A nanobody on a DUF488 domain protein: what the site asks of each position

How does a small binder hold a surface where arginines and acids crowd around a greasy patch? A side chain that suits the patch may fail the charges beside it, and one that answers an arginine may sit badly near an acid. That was the problem posed by this target, a DUF488 domain-containing protein from Nitrosopumilales, possibly shown here as a single domain. The binder was a nanobody, which reaches its target mainly through three loops, CDR1, CDR2 and CDR3, carried on a framework.

Target sequence: MIKLRNAEIRCTFIIQKKGAKHMIKTKSIYKPIEEEDGLRVLITRWYPRGVKRERYDIWVRELAPSAELLKRYKNTLIDWDDFKMSLLSELRDNLDSVEAIQALQARSNMQDITLLCYEKDGCPCHRHMVKDLVEDPRLLDAQFVSEHTNNHKRRSMDSHISYEEAIMIP
Starting binder: QVQLVETGGGLVQPGGSLKLSCAASGSDLSDFPTGWYRQAPGKQRELVATMRQFGTAKSEDSVKGRFTISRDNAKNTVYLQMNSLKPEDTAVYYCNALDADGSVSDYWGQGTQVTVSS

Folding the sequences together gives this model.
């Protein structure tokens, strides 16, 4: 009953809004907190080292890659493009992940949201993919990510190494 | 489950003040980020003020300096003190608690009407 009411309310807000007035942002948890961050949402699998509780508002583990997926990427069994496709499958197939994406999308109509993980700004990180999904949850069933990942795949090794370092802290 | 009940709305003249209350049951509000939101007829619901779980309060630019969110943990209640009210503050005001245990869920109250009219 309560989930149905919340879903009904979310649908109502989405129908009423034609364009985004608020932003979904991505940021390292280690960068300074800014007033413009809005709702600060931690989306890591593991708690970030050295981070005090007041540095984020909620921690949504359902938006993090599985430990198994992180292990496969760390061991270079898959590349970044394969990692993103696997993460998309994980999120699509987990009801709590889908509900979190939809809830954050609905909330973004009311305030700014900043998605937080370990990686320095400008490095590959799942927070950028989650940003796209929160902005448009229909991408859970789409192939839009493949066009961007193909271009990214031809970039330098620095991006790949940086992401690996950030997500493998534990 | 968290249940939220807003009270304290009413009709007030421009320049006046109101204090809204949001009483919670079922869980402690100190366990959640909480906030006040408002919705005027024909407009989207918008954030007015937030209270982080660990005490940081923020009022949005449109009401900064006029509205203040506070929390009384002993009464499990969040307040919105509204001063220097303007006709554009006319709206239904809603209390919200955000729960991220398992999934992301919003708990909303039923709302309380605030009308600012000369």
């Amino acid at each position: 009953m309560i989930k149905l009411r919340n879903a009904e309310i979310r649908c109502t807000f989405i129908i009423q809004k034609k364009g985004a007035k608020h932003m979904i942002k991505t940021k390292s948890i280690y960068k300074p907190i800014e007033e413009e961050d809005g709702l600060r949402v931690l989306i890591t699998r593991w708690y970030p080292r050295g981070v005090k509780r007041e540095r984020y508002d909620i921690w949504v583990r359902e938006l993090a890659p599985s430990a198994e997926l992180l292990k496969r990427y760390k061991n270079t069994l898959i590349d970044w493009d394969d990692f993103k496709m696997s993460l998309l499958s994980e999120l699509r197939d987990n009801l709590d992940s889908v509900e979190a994406i939809q809830a954050l999308q609905a909330r973004s109509n009311m305030q700014d949201i900043t998605l937080l993980c370990y990686e320095k700004d400008g490095c590959p990180c799942h927070r950028h993919m989650v940003k796209d999904l929160v902005e448009d949850p229909r991408l859970l069933d789409a192939q839009f990510v493949s066009e961007h990942t193909n271009n990214h795949k031809r970039r330098s090794m620095d991006s790949h190494i940086s992401y690996e370092e950030a997500i493998m802290i534990p | 489950q968290v249940q939220l009940v807003e009270t304290g709305g009413g009709l007030v003249q421009p320049g006046g003040s109101l204090k809204l209350s949001c009483a919670a049951s079922g869980s402690d509000l100190s366990d959640f980020p909480t906030g006040w939101y408002r919705q005027a007829p024909g407009k989207q619901r918008e954030l007015v003020a937030t209270m982080r779980q660990f005490g940081t309060a923020k009022s949005e630019d449109s009401v900064k300096g006029r509205f203040t969110i506070s929390r009384d943990n002993a009464k499990n209640t969040v307040y919105l003190q509204m001063n220097s009210l303007k006709p554009e503050d006319t709206a239904v005001y809603y209390c919200n608690a955000l729960d991220a245990d398992g999934s992301v869920s919003d708990y909303w109250g039923q709302g309380t009407q605030v009308t600012v009219s000369s």

Numbering runs sequentially along each chain, not by an antibody scheme. All the poses, and all the verdicts on binding, came from a structure prediction model; nothing here was measured in a laboratory.

In the starting model, the binder's Asn96, Leu98 and Asp106, all in CDR3, met the target's Arg107, with Leu98 also lying against the target's Leu39 and Ile58. In CDR2, the binder's Arg52 paired with the target's Asp57, while Lys58 and the framework's Lys64 reached the target's Glu35. The framework residues Tyr37, Arg45 and Trp108 rested on the target's Met110. Each trial below was built on the current lead, beginning with this design.

Trial 1. Grafting P33I/L98G/A100I/G102D onto the current lead was predicted to loosen its grip on the target severely, so the lead stayed. Pro33, in CDR1, had packed on the target's Asp57 and Ile58, and Ala100 on Ile58. Leu98 had covered Leu39, Ile58 and Arg107, and Gly102 had only grazed Glu62 and Asp96. The variant had no dependable modelled placement, so its new contacts cannot be read. Glycine has no side chain to replace leucine's packing, which may have contributed, but four substitutions arrived together.

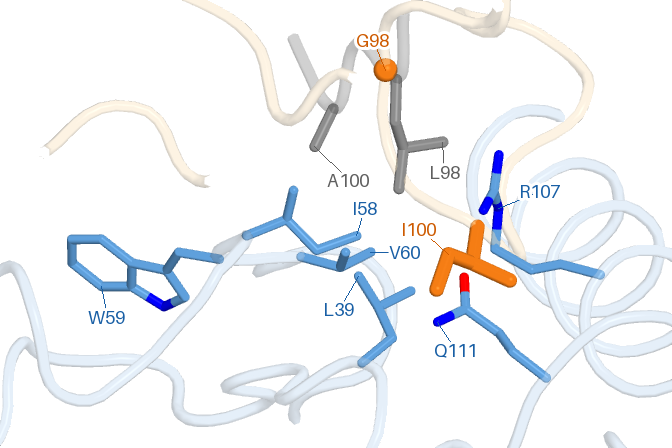
Close-up of L98G and A100I, with the old side chains gray, the new ones orange and target residues including Leu39, Ile58 and Arg107 blue, the variant laid onto the earlier design's pose. Only one of the repeated predictions is pictured each time, with dashes for its possible hydrogen bonds; the text goes by what most predictions agree on, which may be fewer bonds.

Trial 2. Against the current lead, N96G was predicted to leave a far poorer binder, and it was not carried forward. Asn96 sits in CDR3 and had hydrogen-bonded to the target's Arg107. Glycine has no side chain with which to make that bond, a likely reason for the loss. This was a lone substitution, so the verdict belongs to position 96 itself, although the model gave no trustworthy pose for the variant.

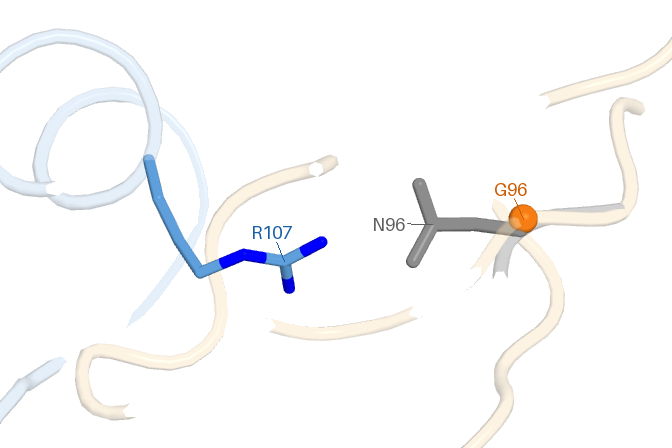
Close-up of N96G beside the target's Arg107, the variant laid onto the earlier design's pose.

Trial 3. With A100V/G102F/V104P/S105G, all in CDR3, the overall complex was predicted to be about as tightly bound, and the current lead was kept. Phe102 gained packing on the target's Ile58, Ala100, Ala103 and Leu104, while Pro104 lost the contacts Val104 had made with Val60, Ala100 and Ala103. Val100 made only slight contact around Ile58, and position 105 touched nothing steadily before or after. Perhaps the new aromatic packing offset the packing lost at 104.

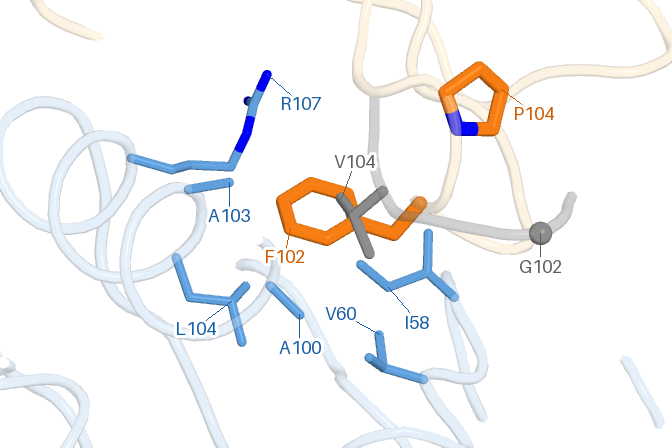
Close-up of G102F and V104P near the target's Ile58, Ala100, Ala103 and Leu104, the old binder laid onto the new pose.

Trial 4. The binder bearing P33V was predicted to engage the target more tightly than the current lead did, and it became the new lead. In CDR1, Val33 kept the packing on the target's Asp57 but gave up Ile58. The pose shifted: Leu47 and Gly102 gained backbone hydrogen bonds with the target's Met110 and Trp59, and Val104 reached Leu104, while Ser103 lost Asp96. The gain may therefore lie in the resettled pose more than in valine's own contact.

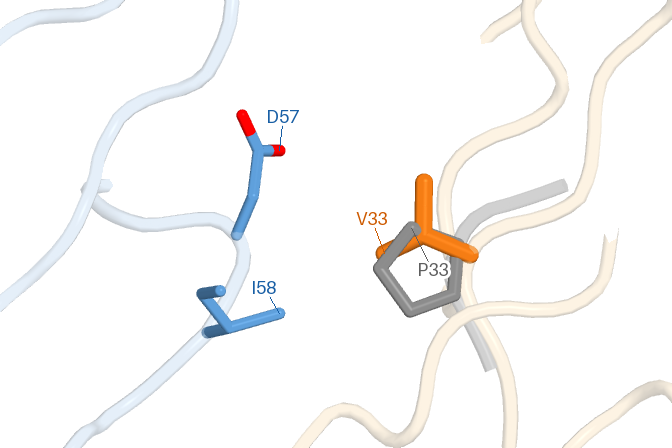
Close-up of P33V with the target's Asp57 and Ile58.

Trial 5. Grafting R52Y/Q53Y/K58R/D106E onto the current lead was predicted to loosen its grip on the target drastically, and the lead stood. In CDR2, Arg52 had paired with the target's Asp57, Gln53 had hydrogen-bonded to Arg53, and Lys58 to the backbone of Glu35. In CDR3, Asp106 had paired with Arg107. No reliable pose emerged for the variant. K58R and D106E preserved charge, yet the group failed in the prediction; which member did the damage cannot be told.

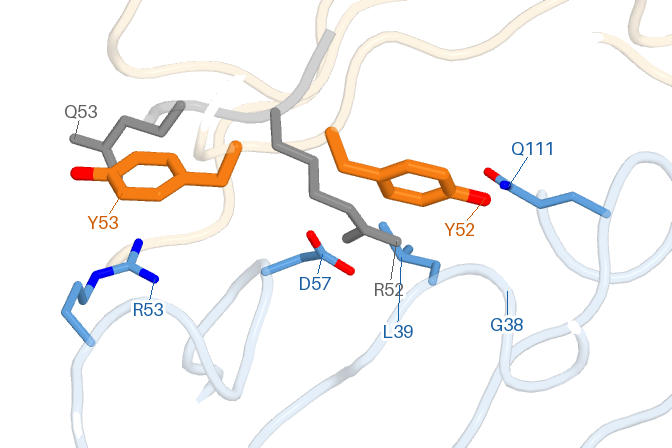
Close-up of R52Y and Q53Y near target residues including Arg53 and Asp57.

Trial 6. Against the current lead, V104E was predicted to leave the binder essentially unchanged, and it was set aside. Val104, in CDR3, had packed on the target's Val60, Ala100, Ala103 and Leu104, and Glu104 made no steady contact at all. The contacts do not explain why losing so much packing cost so little in the model. At this stage, position 104 seemed tolerant.

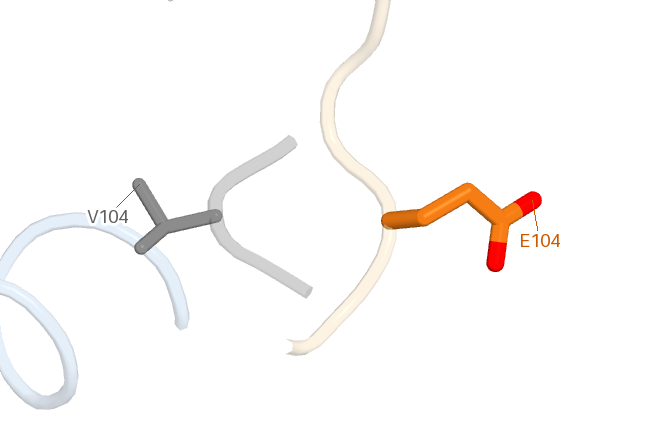
Close-up of V104E, the old binder laid onto the new pose, with no target residue close enough to be drawn.

Trial 7. With V33I/R52N/L98H/D106T, the overall complex was predicted to be far more loosely bound, so the current lead remained. Ile33 packed on the target's Asp57 and Ile58, but Asn52 merely brushed Asp57 where Arg52 had paired with it. His98 kept Ile58 and hydrogen-bonded to Arg107 but lost Leu39, and Thr106 hardly met Arg107. Gln53 also lost its bond to Arg53. The combined loss of charge pairing and packing probably mattered, without singling out one substitution.

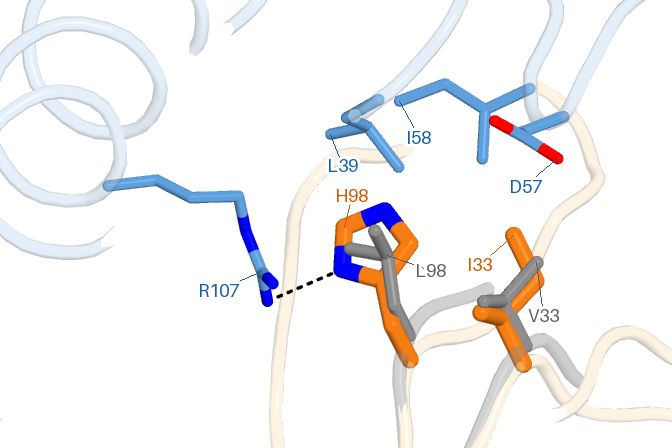
Close-up of V33I and L98H with the target's Leu39, Asp57, Ile58 and Arg107.

Trial 8. The binder bearing D106T alone was predicted to engage the target about as tightly as the current lead did, and the lead was retained. In CDR3, Asp106 had formed a salt bridge with the target's Arg107; Thr106 replaced it with a hydrogen bond. Lys58 also gained packing on Glu35. Threonine is uncharged but polar, which may be why it could stand in for aspartate here.

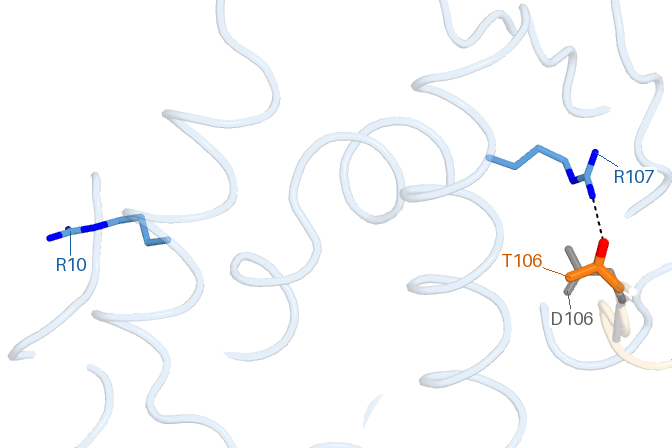
Close-up of D106T near the target's Arg10 and Arg107.

Trial 9. Grafting F54I/N96T/L98R/G102Y onto the current lead was predicted to loosen its grip on the target greatly, and none of the four was kept. Phe54, in CDR2, had packed on the target's Arg53. In CDR3, Asn96 had bonded to Arg107, Leu98 had packed on Leu39, Ile58 and Arg107, and Gly102 had shared a backbone hydrogen bond with Trp59. The new pose was too uncertain to interpret. L98R brought a positive charge to a place beside Arg107, a plausible burden, but the trial does not isolate it.

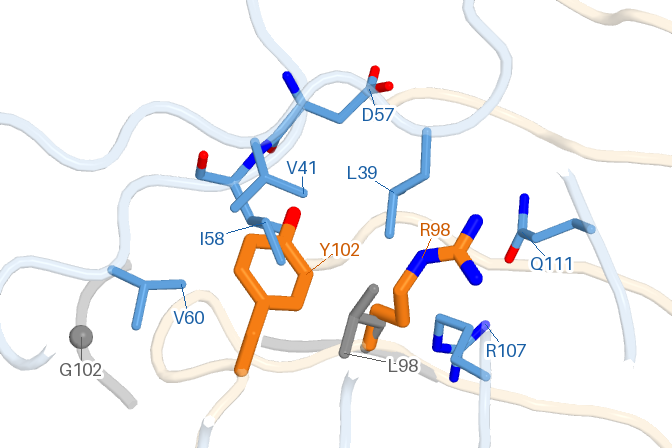
Close-up of L98R and G102Y with target residues including Leu39, Ile58 and Arg107, the variant laid onto the earlier design's pose.

Trial 10. Against the current lead, D101R was predicted to leave the binder much as it was, so the lead did not change. Asp101, in CDR3, had formed a salt bridge with the target's Arg61, and Arg101 found no steady partner. Since reversing the charge made little predicted difference, that salt bridge probably contributed little overall.

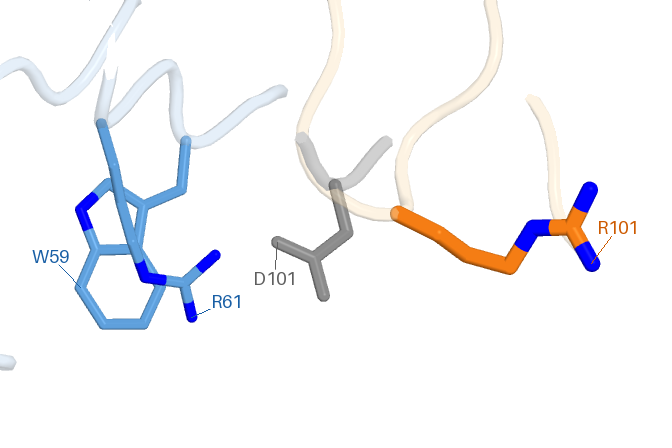
Close-up of D101R with the target's Trp59 and Arg61.

Trial 11. With D28F/F54D/D99R/S103V, the overall complex was predicted to be more tightly bound, and this variant became the current lead. Phe28, in CDR1, and Asp54, in CDR2, made no steady contact, although Phe54 had packed on the target's Arg53. In CDR3, Arg99 only skimmed Ile58, as Asp99 had, while Val103 gained packing on Asp96. Gln53 exchanged its bond to Arg53 for one to the backbone of Asp57. Arg52 packed on Glu54 but lay near the like-charged Arg53, and Val104 lost Ala103 and Leu104. This mixed ledger does not explain the gain, nor which substitution earned it.

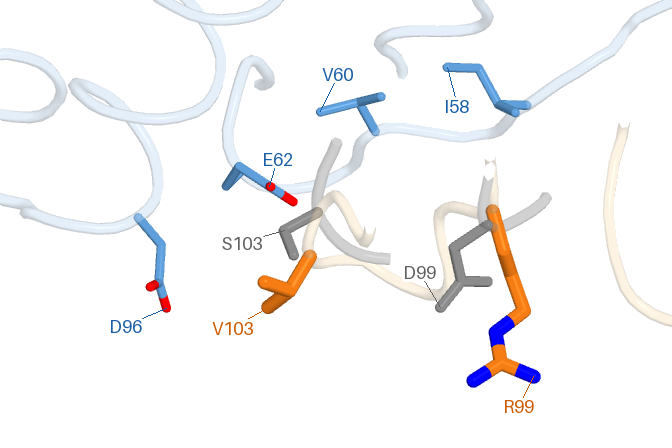
Close-up of D99R and S103V with the target's Ile58, Val60, Glu62 and Asp96.

Trial 12. The binder bearing D101T was predicted to engage the target about as tightly as the current lead did, and it was not adopted. In CDR3, Asp101 had lightly touched the target's Trp59 and Arg61; Thr101 touched only Trp59. In CDR2, Gln53 and Arg52 gained bonds to Arg53, the latter to its backbone, while Gln53 lost the backbone of Asp57 and Lys58 that of Glu35. These exchanges may roughly have cancelled.

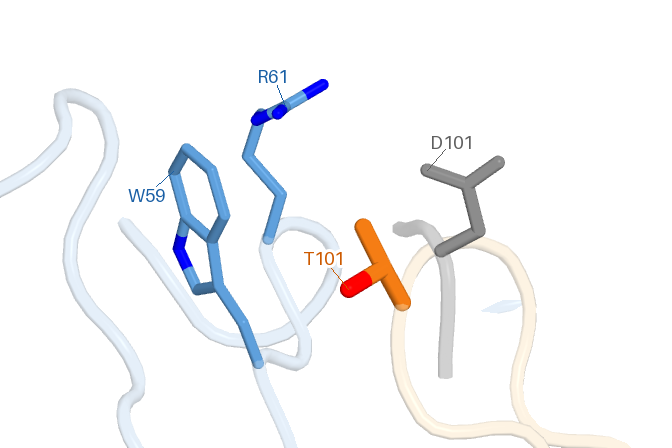
Close-up of D101T with the target's Trp59 and Arg61.

Trial 13. Grafting R52T/A100S/D101T/V104L onto the current lead was predicted to improve its grip on the target, and the variant took over as lead. Arg52 had paired with the target's Asp57, bonded to the backbones of Glu54 and Tyr56, and sat near Arg53; Thr52 only grazed Asp57. In CDR3, Ser100 traded packing on Ile58 for packing on Val60 and a hydrogen bond to Glu62. Leu104 packed on Ala100 and bonded to Glu62 through its backbone, and Thr101 barely met Arg61. Elsewhere, Gln53 lost the backbone of Asp57, Val103 lost Asp96, and Asp61 came near the like-charged Glu35. Serine's polar side chain may have helped beside Glu62, but the gain belongs to the group.

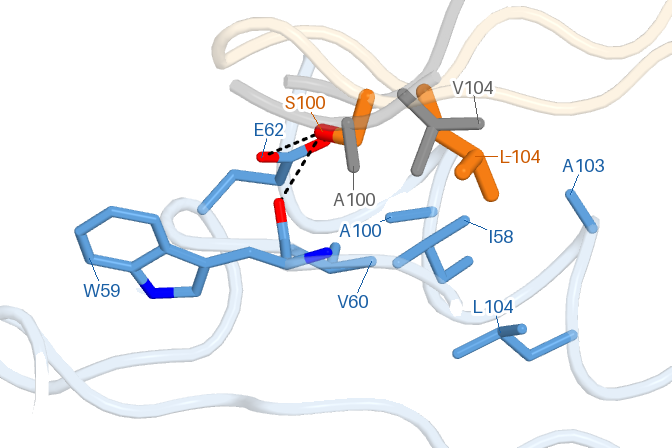
Close-up of A100S and V104L with target residues including Val60, Glu62 and Ala100.

Trial 14. Against the current lead, V33Y/D54R/R99A/L104D was predicted to leave a poorer binder, and the lead held. Tyr33 packed on the target's Leu39 and Asp57 and bonded to Gln111, and Arg54 packed on Glu54. Ala99 still only brushed Ile58. The pose shifted, and Ser100 lost Val60 and Glu62, though it gained a backbone bond with Trp59. Asp104 lay near Asp96 and Glu99, so repulsion between like charges may have outweighed the new contacts.

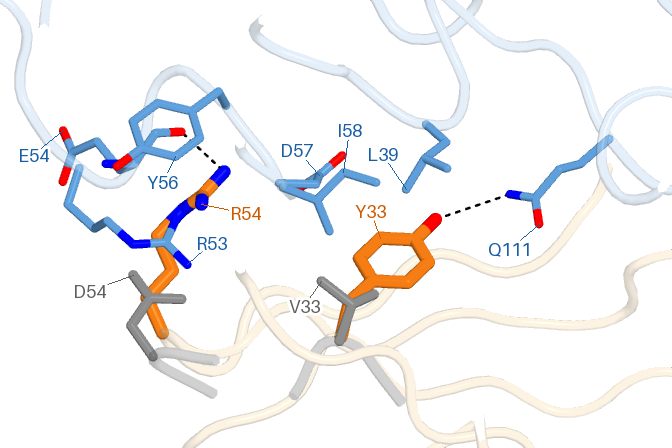
Close-up of V33Y and D54R with target residues including Leu39, Glu54, Asp57 and Gln111.

Trial 15. With D54M/L98F/S100D/G102A, the overall complex was predicted to be more loosely bound, and the current lead was kept. Met54 packed on the target's Arg53, and Phe98 kept all three of Leu98's partners. Asp100 packed on Ile58 and Trp59 and bonded to the latter's backbone, but lost Ser100's bond to Glu62. Leu104 lost its backbone bond to Glu62, Tyr37 lost its packing on Gln111, and Ala102 touched nothing steadily. A negative charge at 100 may have suited the nearby Glu62 poorly, though the trial cannot isolate that effect.

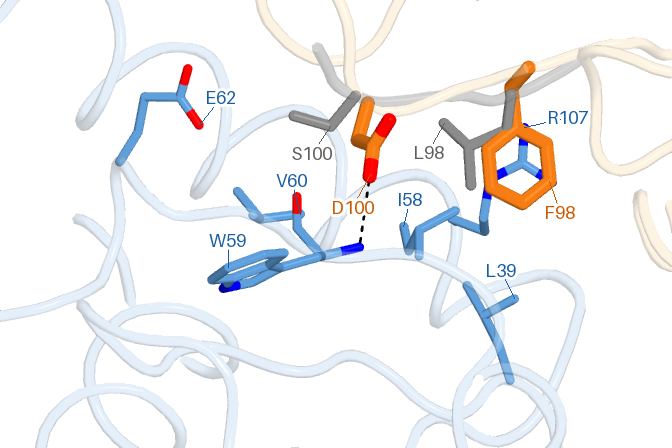
Close-up of L98F and S100D with target residues including Leu39, Ile58, Trp59, Glu62 and Arg107.

Trial 16. The binder bearing V33I/N96V/R99L/S100W was predicted to engage the target far less tightly than the current lead did, and it was dropped. Val33 had packed on the target's Asp57, Asn96 had bonded to Arg107, Arg99 had scarcely met Ile58, and Ser100 had touched Val60 and Glu62. The variant's placement was unreliable. Valine's side chain cannot hydrogen-bond to Arg107, a probable part of the loss given the result of N96G, but the other three substitutions may share it.

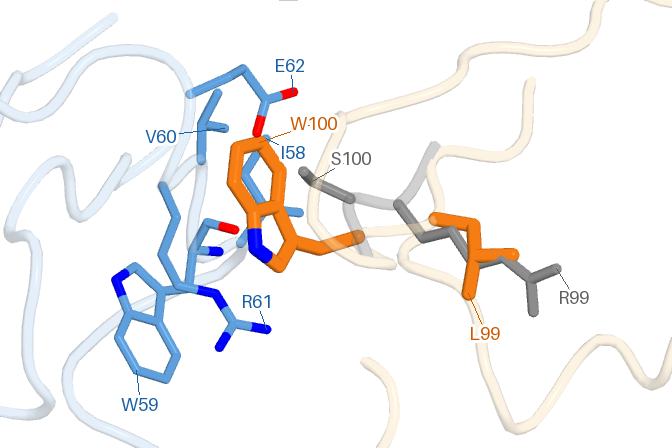
Close-up of R99L and S100W with target residues including Ile58, Val60 and Glu62, the variant laid onto the earlier design's pose.

Trial 17. Grafting D106L onto the current lead was predicted to loosen its grip on the target badly, so aspartate stayed. In CDR3, Asp106 had formed a salt bridge with the target's Arg107. Leucine offers neither charge nor a polar group, which probably explains why it failed in the model where threonine had been tolerated on an earlier lead. No settled pose was available to show what Leu106 did instead.

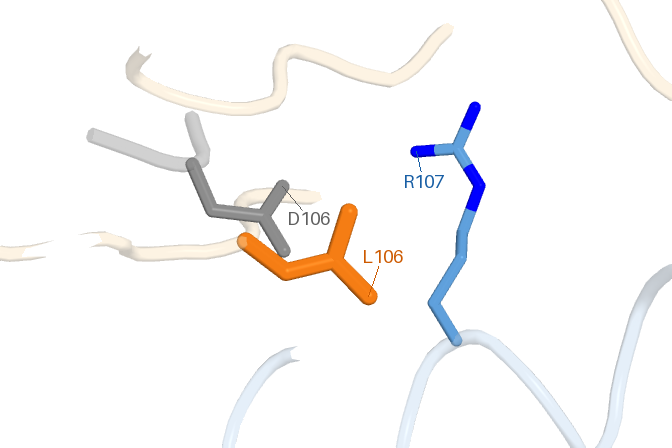
Close-up of D106L with the target's Arg107.

Trial 18. Against the current lead, K58R/L98I/L104S/D106N was predicted to leave a much poorer binder, and the lead was unchanged. Lys58 had bonded to the backbone of the target's Glu35, Leu98 had packed on Leu39, Ile58 and Arg107, Leu104 had met Glu62 and Ala100, and Asp106 had paired with Arg107. The variant could not be placed with any assurance. Several of these changes were chemically modest, and the contacts cannot say which one mattered.

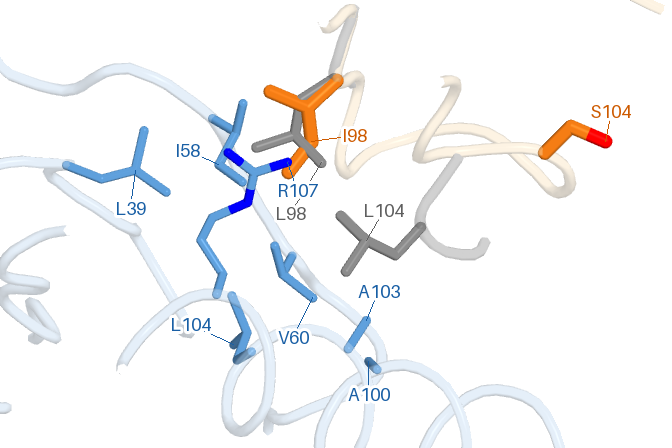
Close-up of L98I and L104S with target residues including Leu39, Ile58, Ala100 and Arg107, the variant laid onto the earlier design's pose.

The best design overall was the one from trial 13, predicted to bind far better than the start. It carries D28F, P33V, R52T, F54D, D99R, A100S, D101T, S103V and V104L.

Final binder: QVQLVETGGGLVQPGGSLKLSCAASGSFLSDFVTGWYRQAPGKQRELVATMTQDGTAKSEDSVKGRFTISRDNAKNTVYLQMNSLKPEDTAVYYCNALRSTGVLSDYWGQGTQVTVSS

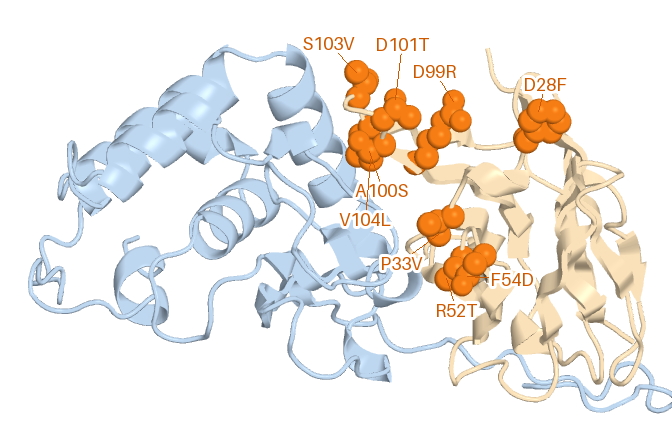
The whole final complex, with the target pale blue, the binder pale orange and the side chains that differ from the start shown as orange spheres.

What does this target want from a binder? Above all, the predictions favor an answer to its Arg107. Position 96 needs a side chain that can hydrogen-bond there: asparagine served, glycine alone was very costly, and threonine and valine appeared only in groups that lost. Position 106 favors aspartate. Threonine was tolerated once by itself, whereas leucine by itself was not, so a greasy side chain is best avoided there.

Beside that arginine, the patch formed by the target's Leu39 and Ile58 favors leucine at 98. Glycine, histidine, arginine, phenylalanine and isoleucine all appeared in losing groups, though never alone, so the preference is suggestive, not proven. At 33, valine was predicted to beat proline in a direct test; isoleucine and tyrosine came only with losing groups.

Near the target's Glu62, the best design used a small polar serine at 100 and leucine at 104. Large or acidic replacements at 100 fell in losing groups. Position 104 tolerated glutamate earlier, but aspartate later accompanied a loss, so acid there deserves caution. Position 101 seemed free to vary. In CDR2, threonine at 52 and aspartate at 54 belonged to improving groups, yet their own contributions remain unknown.

Lysine at 58 is the cautious choice near the target's Glu35, since arginine appeared there only in groups that lost heavily. Lys64 meets the same glutamate, while Tyr37, Arg45, Leu47 and Trp108 cover Met110 and its surroundings. None of these five framework residues was varied, so their importance is inferred from contacts alone. The predictions favor keeping that base, protecting the polar links to Arg107, and testing changes around Leu98 and Ser100 one at a time.